A tryptophan on a helical face is the landmark of this binding site. The target is a PA2169 family four-helix-bundle protein from a Gammaproteobacteria bacterium, and its sequence may represent a single domain. The binder is a three-helix minibinder of 67 residues.

Target: MNEAKTISTLNNLIETCKDGEQGFLDCAEQVTDKGIKSKLEERAHRCAEGVRELQEQVKQLGEEPETSSSTTGTMHRGWVNFKAKITAQSDKSILEEVERGEDIALKSYRKALDADLPADIHKIVERQYKGVEQNYKEVREMRERATSPRSPR

Starting binder: DSELVRRFLNAFKLNQKIFKEMGDENLEQDAKEQTEFFSKVYEEGDLELMKKSLEFLNFQIKVYENQ

The two are predicted to dock like this:
């Protein structure tokens, strides 16, 4: 893969991670369980760290890195947020939206790893991919524990 | 309120055009959901929901325009 394609791949991942960061923050704002909120905020912070790491790789290749989330991601999150306000979604439903976003992120990372990246960059992207896999598993566990609501007890 | 209804329909129509112009496969499901939802808002005439819907539709237009 040539240098221009490597930079494009990294910038696409940067956008994905910026979308993820904002997605976790938006969902954290919506959930009612303080433990879930805290964990989603923690994930947003780790996304921001991952963004900076990828941006450093783009800079080392001599280019200015992507700094923004995507228009697509921003529109999607806006729609998810609007639905949540109108339908009074449960914490379980909000975590289902987080899982959908993480599935998109996993696909983006998988595509990047298949793109024949330079070995040092591939190692960074692979480590981040494993972190996203672990996060997806943790979100599923939180969703499963985020029970249906009301018990008259 | 005829003015609210007019603004809502214009914003809804513009958003349908925006989704077509973008042609982004990652938004195809959202576009379908929005068409179904906002058509129903119009048909049922829930003015409070229409007002909230207009705020969202305008936000989405602004996001597209600022790209």
């Amino acid at each position: 893969m040539n240098e221009a394609k490597t930079i494009s791949t990294l910038n696409n991942l940067i956008e994905t991670c910026k979308d993820g960061e904002q997605g976790f923050l938006d969902c954290a704002e919506q959930v009612t369980d303080k433990g879930i909120k805290s964990k989603l905020e923690e994930r947003a912070h780790r996304c921001a760290e991952g963004v900076r790491e990828l941006q450093e790789q783009v800079k080392q290749l001599g280019e200015e890195p992507e700094t923004s989330s995507s228009t697509t991601g921003t529109m999607h999150r806006g729609w998810v947020n609007f639905k949540a306000k109108i339908t009074a979604q449960s914490d379980k439903s909000i975590l289902e939206e987080v899982e959908r976003g993480e599935d998109i992120a996993l696909k983006s990372y998988r595509k990047a790893l298949d793109a024949d990246l330079p070995a040092d960059i591939h190692k960074i992207v692979e480590r981040q991919y494993k972190g996203v896999e672990q996060n997806y598993k943790e979100v599923r566990e939180m969703r499963e524990r985020a029970t249906s609501p009301r018990s008259p007890r | 309120d005829s003015e609210l209804v007019r603004r809502f329909l214009n914003a809804f129509k513009l958003n349908q055009k925006i989704f077509k112009e973008m042609g982004d496969e990652n938004l195809e499901q959202d576009a379908k959901e929005q068409t179904e939802f906002f058509s129903k808002v119009y048909e049922e005439g829930d003015l409070e929901l229409m007002k909230k819907s207009l705020e969202f539709l305008n936000f989405q237009i602004k996001v597209y325009e600022n790209q």

That tryptophan is W79, on a stretch of the target running from T71 to I86. All structures and binding changes here come from computation, not experiment. Every substitution is in the binder, and each variant is built from and compared with the current lead, initially the starting design.

## Variant 1: position 49

Would you expect L49N to destabilise the binder–target complex?

Prediction: No, stability likely stays about the same. L49, in helix 3, rests against target I86, whereas the polar asparagine finds no lasting partner. This hydrophobic contact appears dispensable, but the lead keeps leucine.

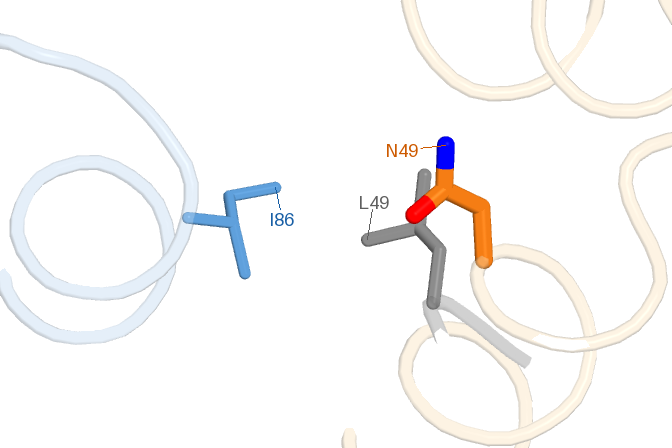
L49N beside target I86, with the old side chain gray, the new one orange and target residues blue. The close-ups each come from a single predicted structure, whose polar contacts are dashed; the text counts only contacts that most of the models share.

## Variant 2: position 42

Does Y42L make this design a weaker binder of the target?

Prediction: No, binding is essentially unchanged. Neither tyrosine nor leucine at this helix 2 position makes steady contact with the target, which probably explains the indifference. Y42 stays.

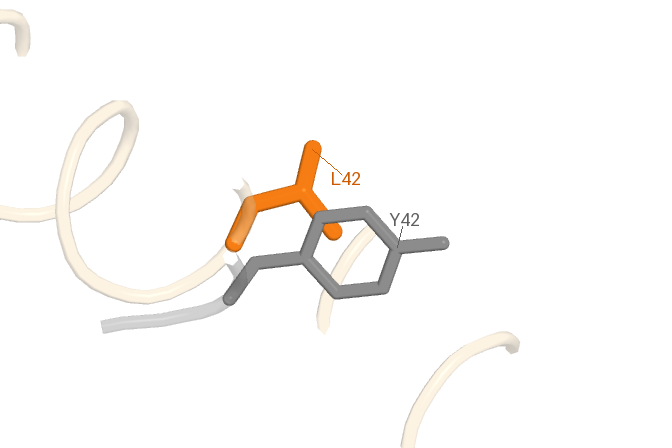
Y42L, with no target residue near enough to draw.

## Variant 3: positions 26 and 33

Is the effect of N26Q with E33A on affinity positive, negative, or null?

Prediction: Positive. In helix 2, N26 only grazes target T72, while the longer glutamine lies against T72 and I104 and makes a hydrogen bond involving the backbone with target R100. Alanine at 33 still touches target W79 but gives up the glutamate's hydrogen bond to it and the salt bridge to target K83.

The extra reach at 26 may help, as may removing a charge beside the indole ring, but the two cannot be separated here. Both substitutions enter the current lead.

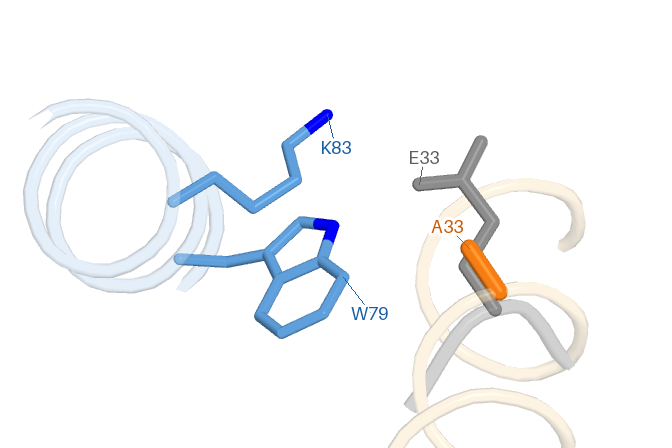
E33A with target W79 and K83.

## Variant 4: positions 26 and 63

Does Q26L with V63P favour binding or disfavour it?

Prediction: Disfavours it. Leucine at 26 touches target T72 and H76 but loses R100 and I104. In helix 3, proline gives up valine's contacts with target T74 and M75, and binder Q67 no longer rests on target T71. Proline may distort the end of the helix, though either substitution could contribute. Neither is kept.

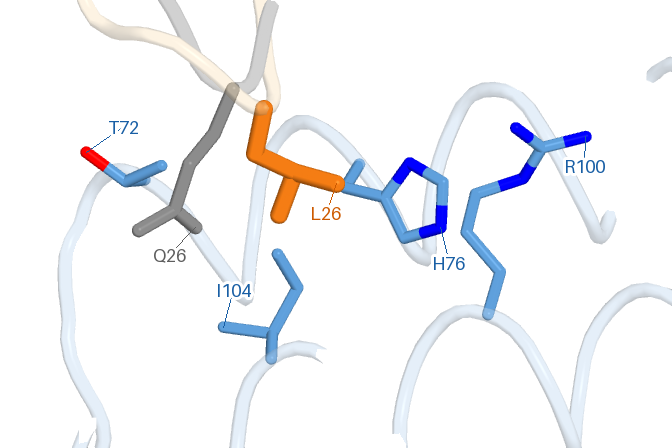
Q26L with target T72, H76, R100 and I104.

## Variant 5: position 26

Would you expect Q26H to destabilise the complex?

Prediction: No, stability is likely much the same. Histidine merely brushes target T72 and lacks glutamine's contacts with R100 and I104. Those contacts therefore seem optional, which cautions against crediting them for the gain in variant 3. Q26 remains.

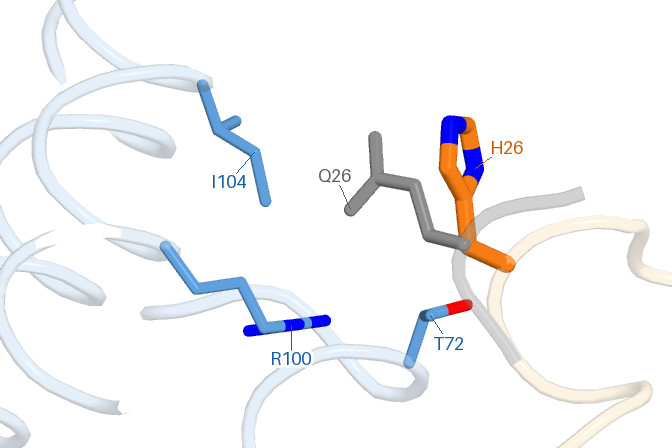
Q26H with target T72, R100 and I104.

## Variant 6: position 2

Does S2Y weaken binding to the target?

Prediction: No, binding is about the same. At the start of helix 1, neither serine nor tyrosine engages the target, so the added ring apparently has nothing to work on. The lead keeps S2.

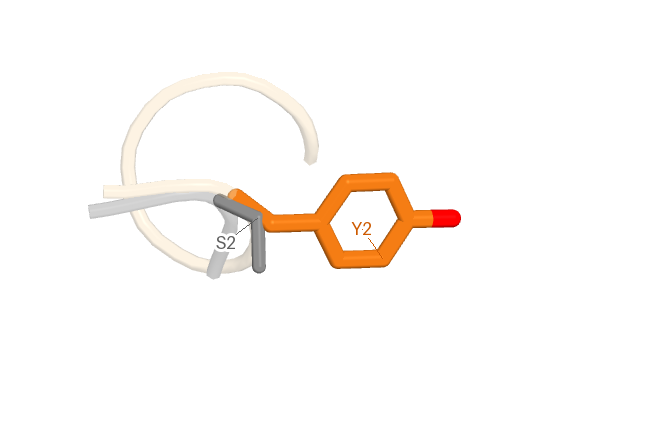
S2Y, with no target residue close enough to show.

## Variant 7: position 34

Is the effect of Q34Y on affinity positive, negative, or null?

Prediction: Null. Glutamine and tyrosine both lean on target W79 from helix 2, and binder Q60 gains a hydrogen bond to the backbone of target M75. Neither that bond nor the new aromatic ring yields a clear advantage, so Q34 stays.

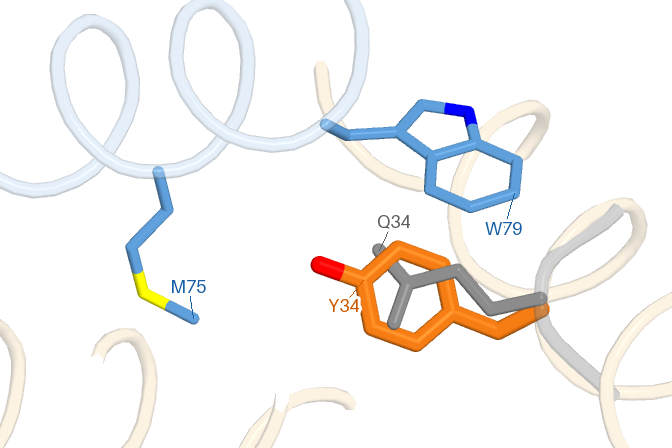
Q34Y with target M75 and W79.

## Variant 8: positions 27 and 34

Does L27Y with Q34K favour binding or disfavour it?

Prediction: Disfavours it. L27, in helix 2, nestles against target T72, M75 and H76. Tyrosine loses M75 and reaches G73 and I104 instead, while lysine at 34 still meets target W79. Binder M22 picks up target T71 and T72, but binder Q26 loses T72 and its bond to R100.

The larger ring may disturb its neighbours, or the positive charge may suit position 34 poorly. Both substitutions are dropped.

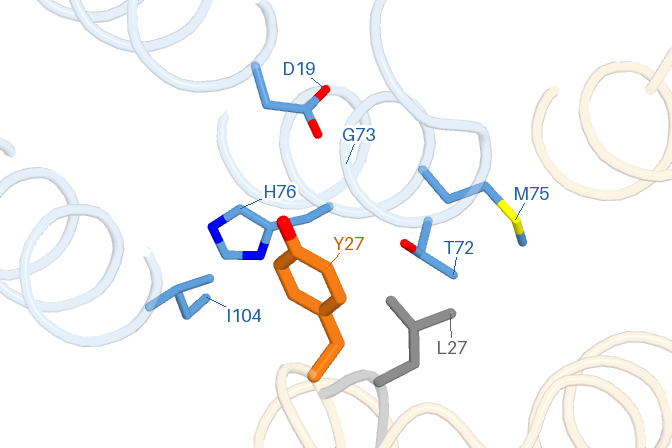
L27Y with target D19, T72, G73, M75, H76 and I104.

## Variant 9: position 29

Would you expect Q29E to destabilise the complex?

Prediction: No, stability likely holds about level. Neither residue at this helix 2 position contacts the target steadily. Binder Q26 loses its bond to target R100, another sign that the bond matters little. The lead is unchanged.

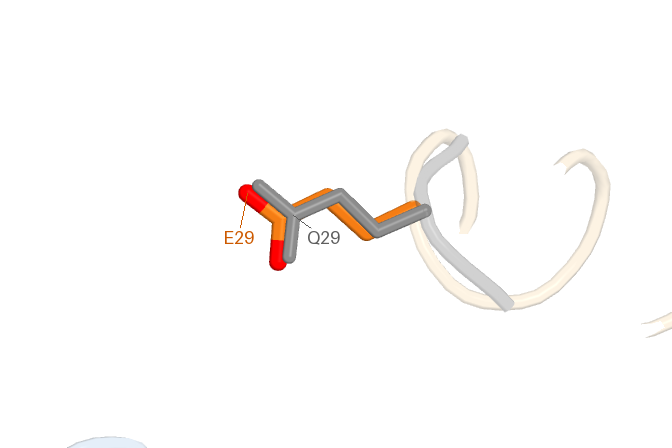
Q29E, with no target residue within drawing range.

## Variant 10: position 56

Does F56V make this design a weaker binder?

Prediction: No, a stronger one. From helix 3, phenylalanine covers target G78, W79 and F82, whereas valine touches only F82. However, binder F59 now settles on target T74 and G78, and binder V63 reaches T71, although binder L27 loses M75.

A smaller side chain may let helix 3 sit more closely against the target, where glycine leaves a flat surface. V56 joins the current lead.

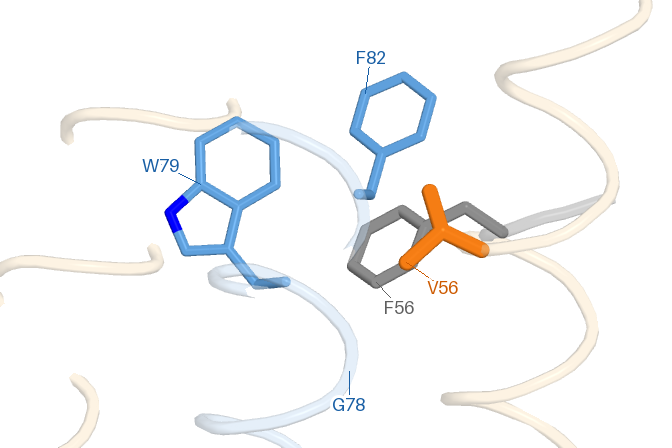
F56V with target G78, W79 and F82.

## Variant 11: position 33

Is the effect of A33G on affinity positive, negative, or null?

Prediction: Null. Without alanine's methyl group, position 33 has only a faint contact with target W79. That packing seems to contribute little, and the lead retains alanine.

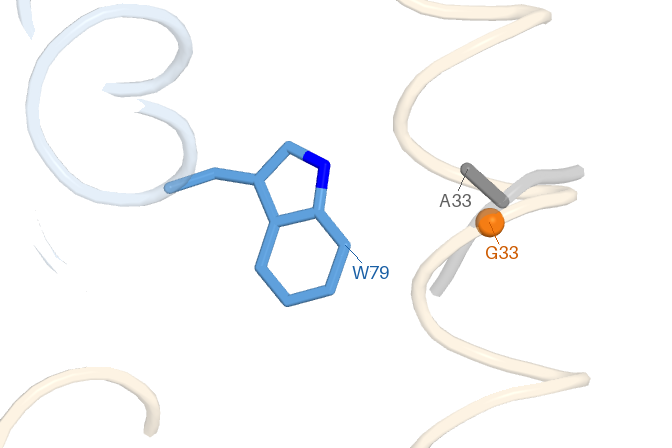
A33G beside target W79.

## Variant 12: position 67

Does Q67M favour binding or disfavour it?

Prediction: Disfavours it. Q67, the binder's last residue, both rests on target T71 and hydrogen-bonds to it. Methionine keeps the touch but loses the bond, suggesting that this threonine prefers a polar partner. Q67 stays.

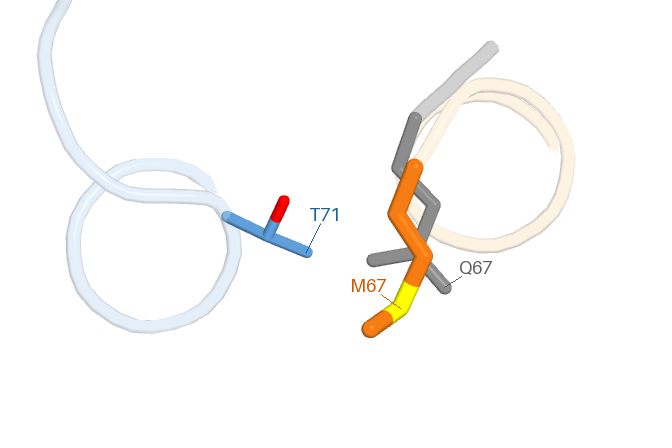
Q67M beside target T71.

## Variant 13: position 19

Would you expect F19H to destabilise the complex?

Prediction: No, the complex is likely stabilised. F19, in helix 1, presses on target M75, while the smaller, more polar histidine scarcely reaches it. Binder V56 gains contact with target G78. Less bulk may let the helices settle, but the contacts do not clearly explain the gain. H19 is carried into the current lead.

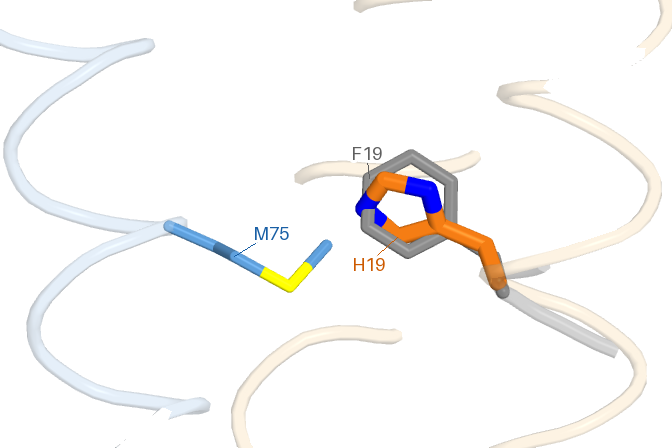
F19H beside target M75.

## Variant 14: positions 60 and 63

Does Q60W with V63N make this design a weaker binder?

Prediction: Yes, weaker. Tryptophan at 60, in helix 3, touches target M75 as glutamine does. Asparagine at 63 only skims target T71, T74 and M75, where valine fits snugly. Binder V56 loses target G78, and binder Q26 loses its bond to R100. Added bulk at 60 or poorer hydrophobic packing at 63 could be responsible, and neither substitution is kept.

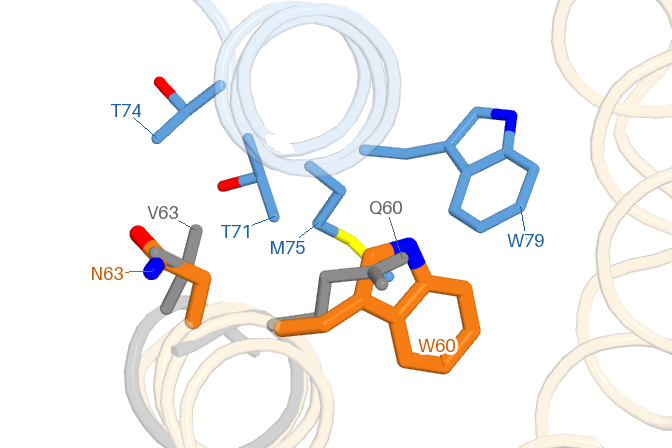
Q60W and V63N with target T71, T74, M75 and W79.

## Variant 15: position 33

Is the effect of A33I on affinity positive, negative, or null?

Prediction: Negative. Isoleucine still meets target W79, but contacts shift elsewhere. Binder M22, Q26 and L27 gain target T71, H76 and M75 respectively. Meanwhile binder D24 and Q26 lose their hydrogen bonds to target T72 and R100, and binder V56 loses G78.

Since glycine is tolerated, the likely problem is a bulky, branched side chain nudging the binder out of place. A33 remains.

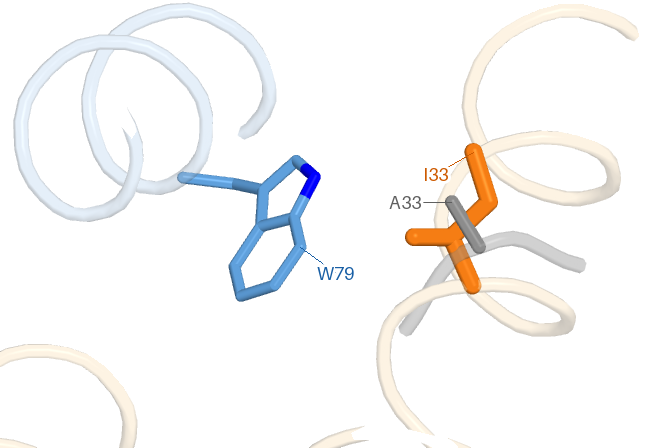
A33I beside target W79.

## Variant 16: positions 30 and 63

Does D30W with V63S favour binding or disfavour it?

Prediction: Strongly disfavours it. D30, in helix 2, hydrogen-bonds to target H76 and lies against H76 and W79. Tryptophan keeps only the packing on H76, and serine at 63 hardly reaches target T71, T74 and M75. Binder D24 also loses its packing on target T72, L27 its contact with H76, and Q26 its bond to R100.

Loosening both helices at once may explain the size of the loss, though each substitution's share is unknown. The lead stands.

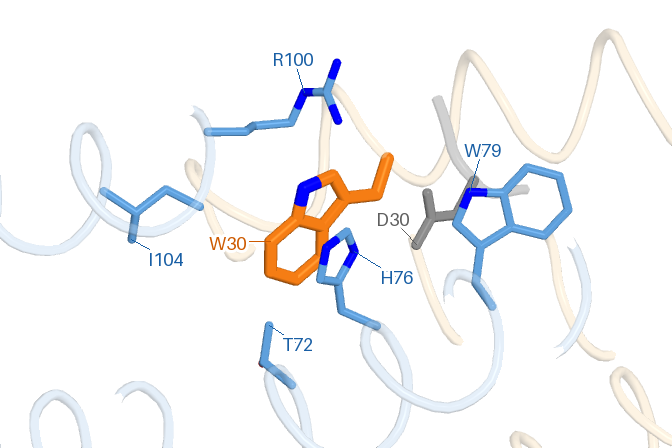
D30W with target T72, H76, W79, R100 and I104.

## Variant 17: position 37

Would you expect F37K to destabilise the complex?

Prediction: Yes, it is likely destabilised severely. From helix 2, F37 fits against target W79, F82 and I86. With lysine, no reliable binding arrangement emerges, so its contacts cannot be described. Replacing an aromatic ring with a charge on this hydrophobic patch probably removes a central anchor. F37 stays.

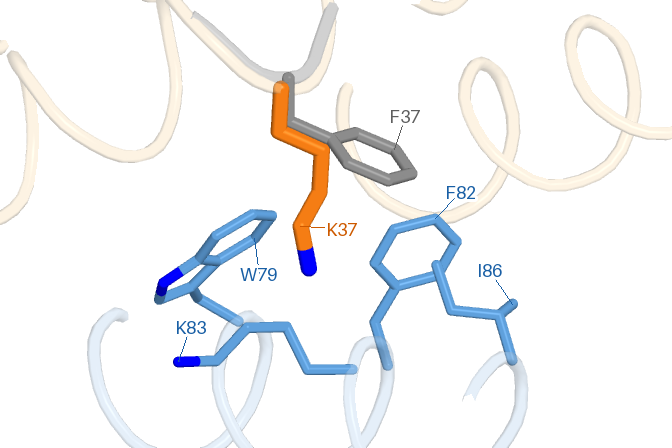
F37K, overlaid on the current lead's pose, with target W79, F82, K83 and I86.

## Variant 18: positions 30 and 67

Does D30T with Q67N weaken binding?

Prediction: Yes, binding is weaker. Threonine at 30 keeps the hydrogen bond to target H76 and the contact with W79, but no longer packs against H76. Asparagine at 67 preserves both interactions with target T71, and binder Q26 loses its bond to R100. With so much retained, the contacts explain little, though charge at 30 or reach at 67 may matter. Both substitutions are set aside.

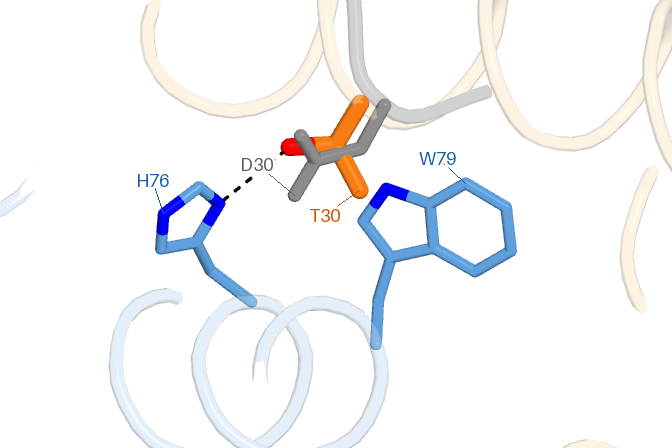
D30T with target H76 and W79.

## Variant 19: positions 56 and 60

Is the effect of V56F with Q60F on affinity positive, negative, or null?

Prediction: Negative. Phenylalanine at 56 adds target W79 to valine's contacts with G78 and F82, while phenylalanine at 60 meets target M75 as glutamine does. Binder L27 and Y64 also gain M75, but binder F59 loses target T74 and Q67 loses its hydrogen bond to T71.

The rings may prop helix 3 away from the target. That fits variant 10, although Q60F could share the cost. Neither is adopted.

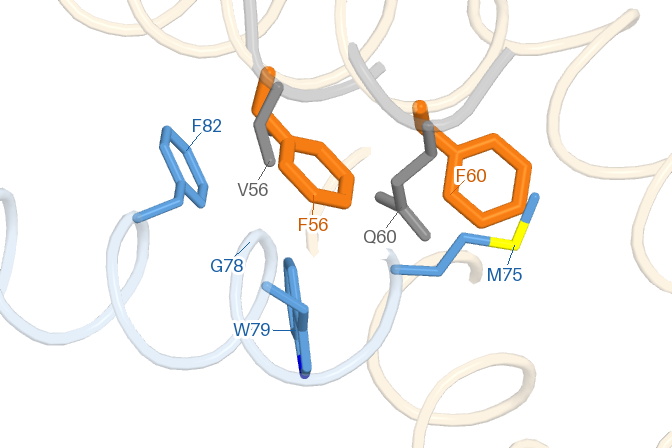
V56F and Q60F with target M75, G78, W79 and F82.

## What this target wants

The best design carries F19H, N26Q, E33A and F56V. It has a confidently modelled interface and is predicted to bind far better than the starting design.

Final binder: DSELVRRFLNAFKLNQKIHKEMGDEQLEQDAKAQTEFFSKVYEEGDLELMKKSLEVLNFQIKVYENQ

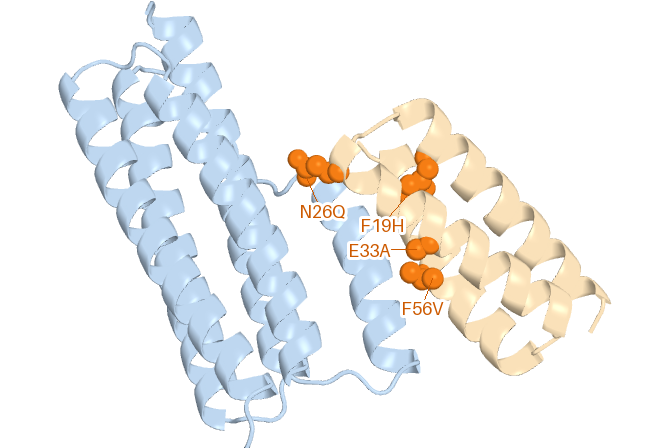
The whole final complex, with the target pale blue, the binder pale orange and side chains that differ from the start as orange spheres.

The predictions favour an aromatic anchor, binder F37, on the hydrophobic patch of target W79, F82 and I86, with the untested binder F38 alongside. Nearby they favour small side chains: alanine or glycine at binder position 33, and valine at 56, where it lets binder F59 meet target T74 and G78. At binder position 19, histidine does better than phenylalanine.

Further along the site, the predictions favour keeping binder D30 bonded to target H76, and a polar residue such as binder Q67 bonded to T71. Binder L27 and V63 supply compact hydrophobic packing, and D24 bonds to target T72. The case for D30, L27 and V63 rests on paired substitutions, and D24 is untested. Binder positions 2, 26, 29, 34, 42 and 49 each tolerate the single substitution tried there.

The predictions argue against a charge in place of binder F37, bulk at 33 or 56, and loss of the hydrogen bond at 67. Less certainly, they discourage large rings at 27, 30 or 60, and proline or polar residues at 63. On this target, a side chain that lets its neighbours fit can be predicted to do better than one that touches more of the surface itself.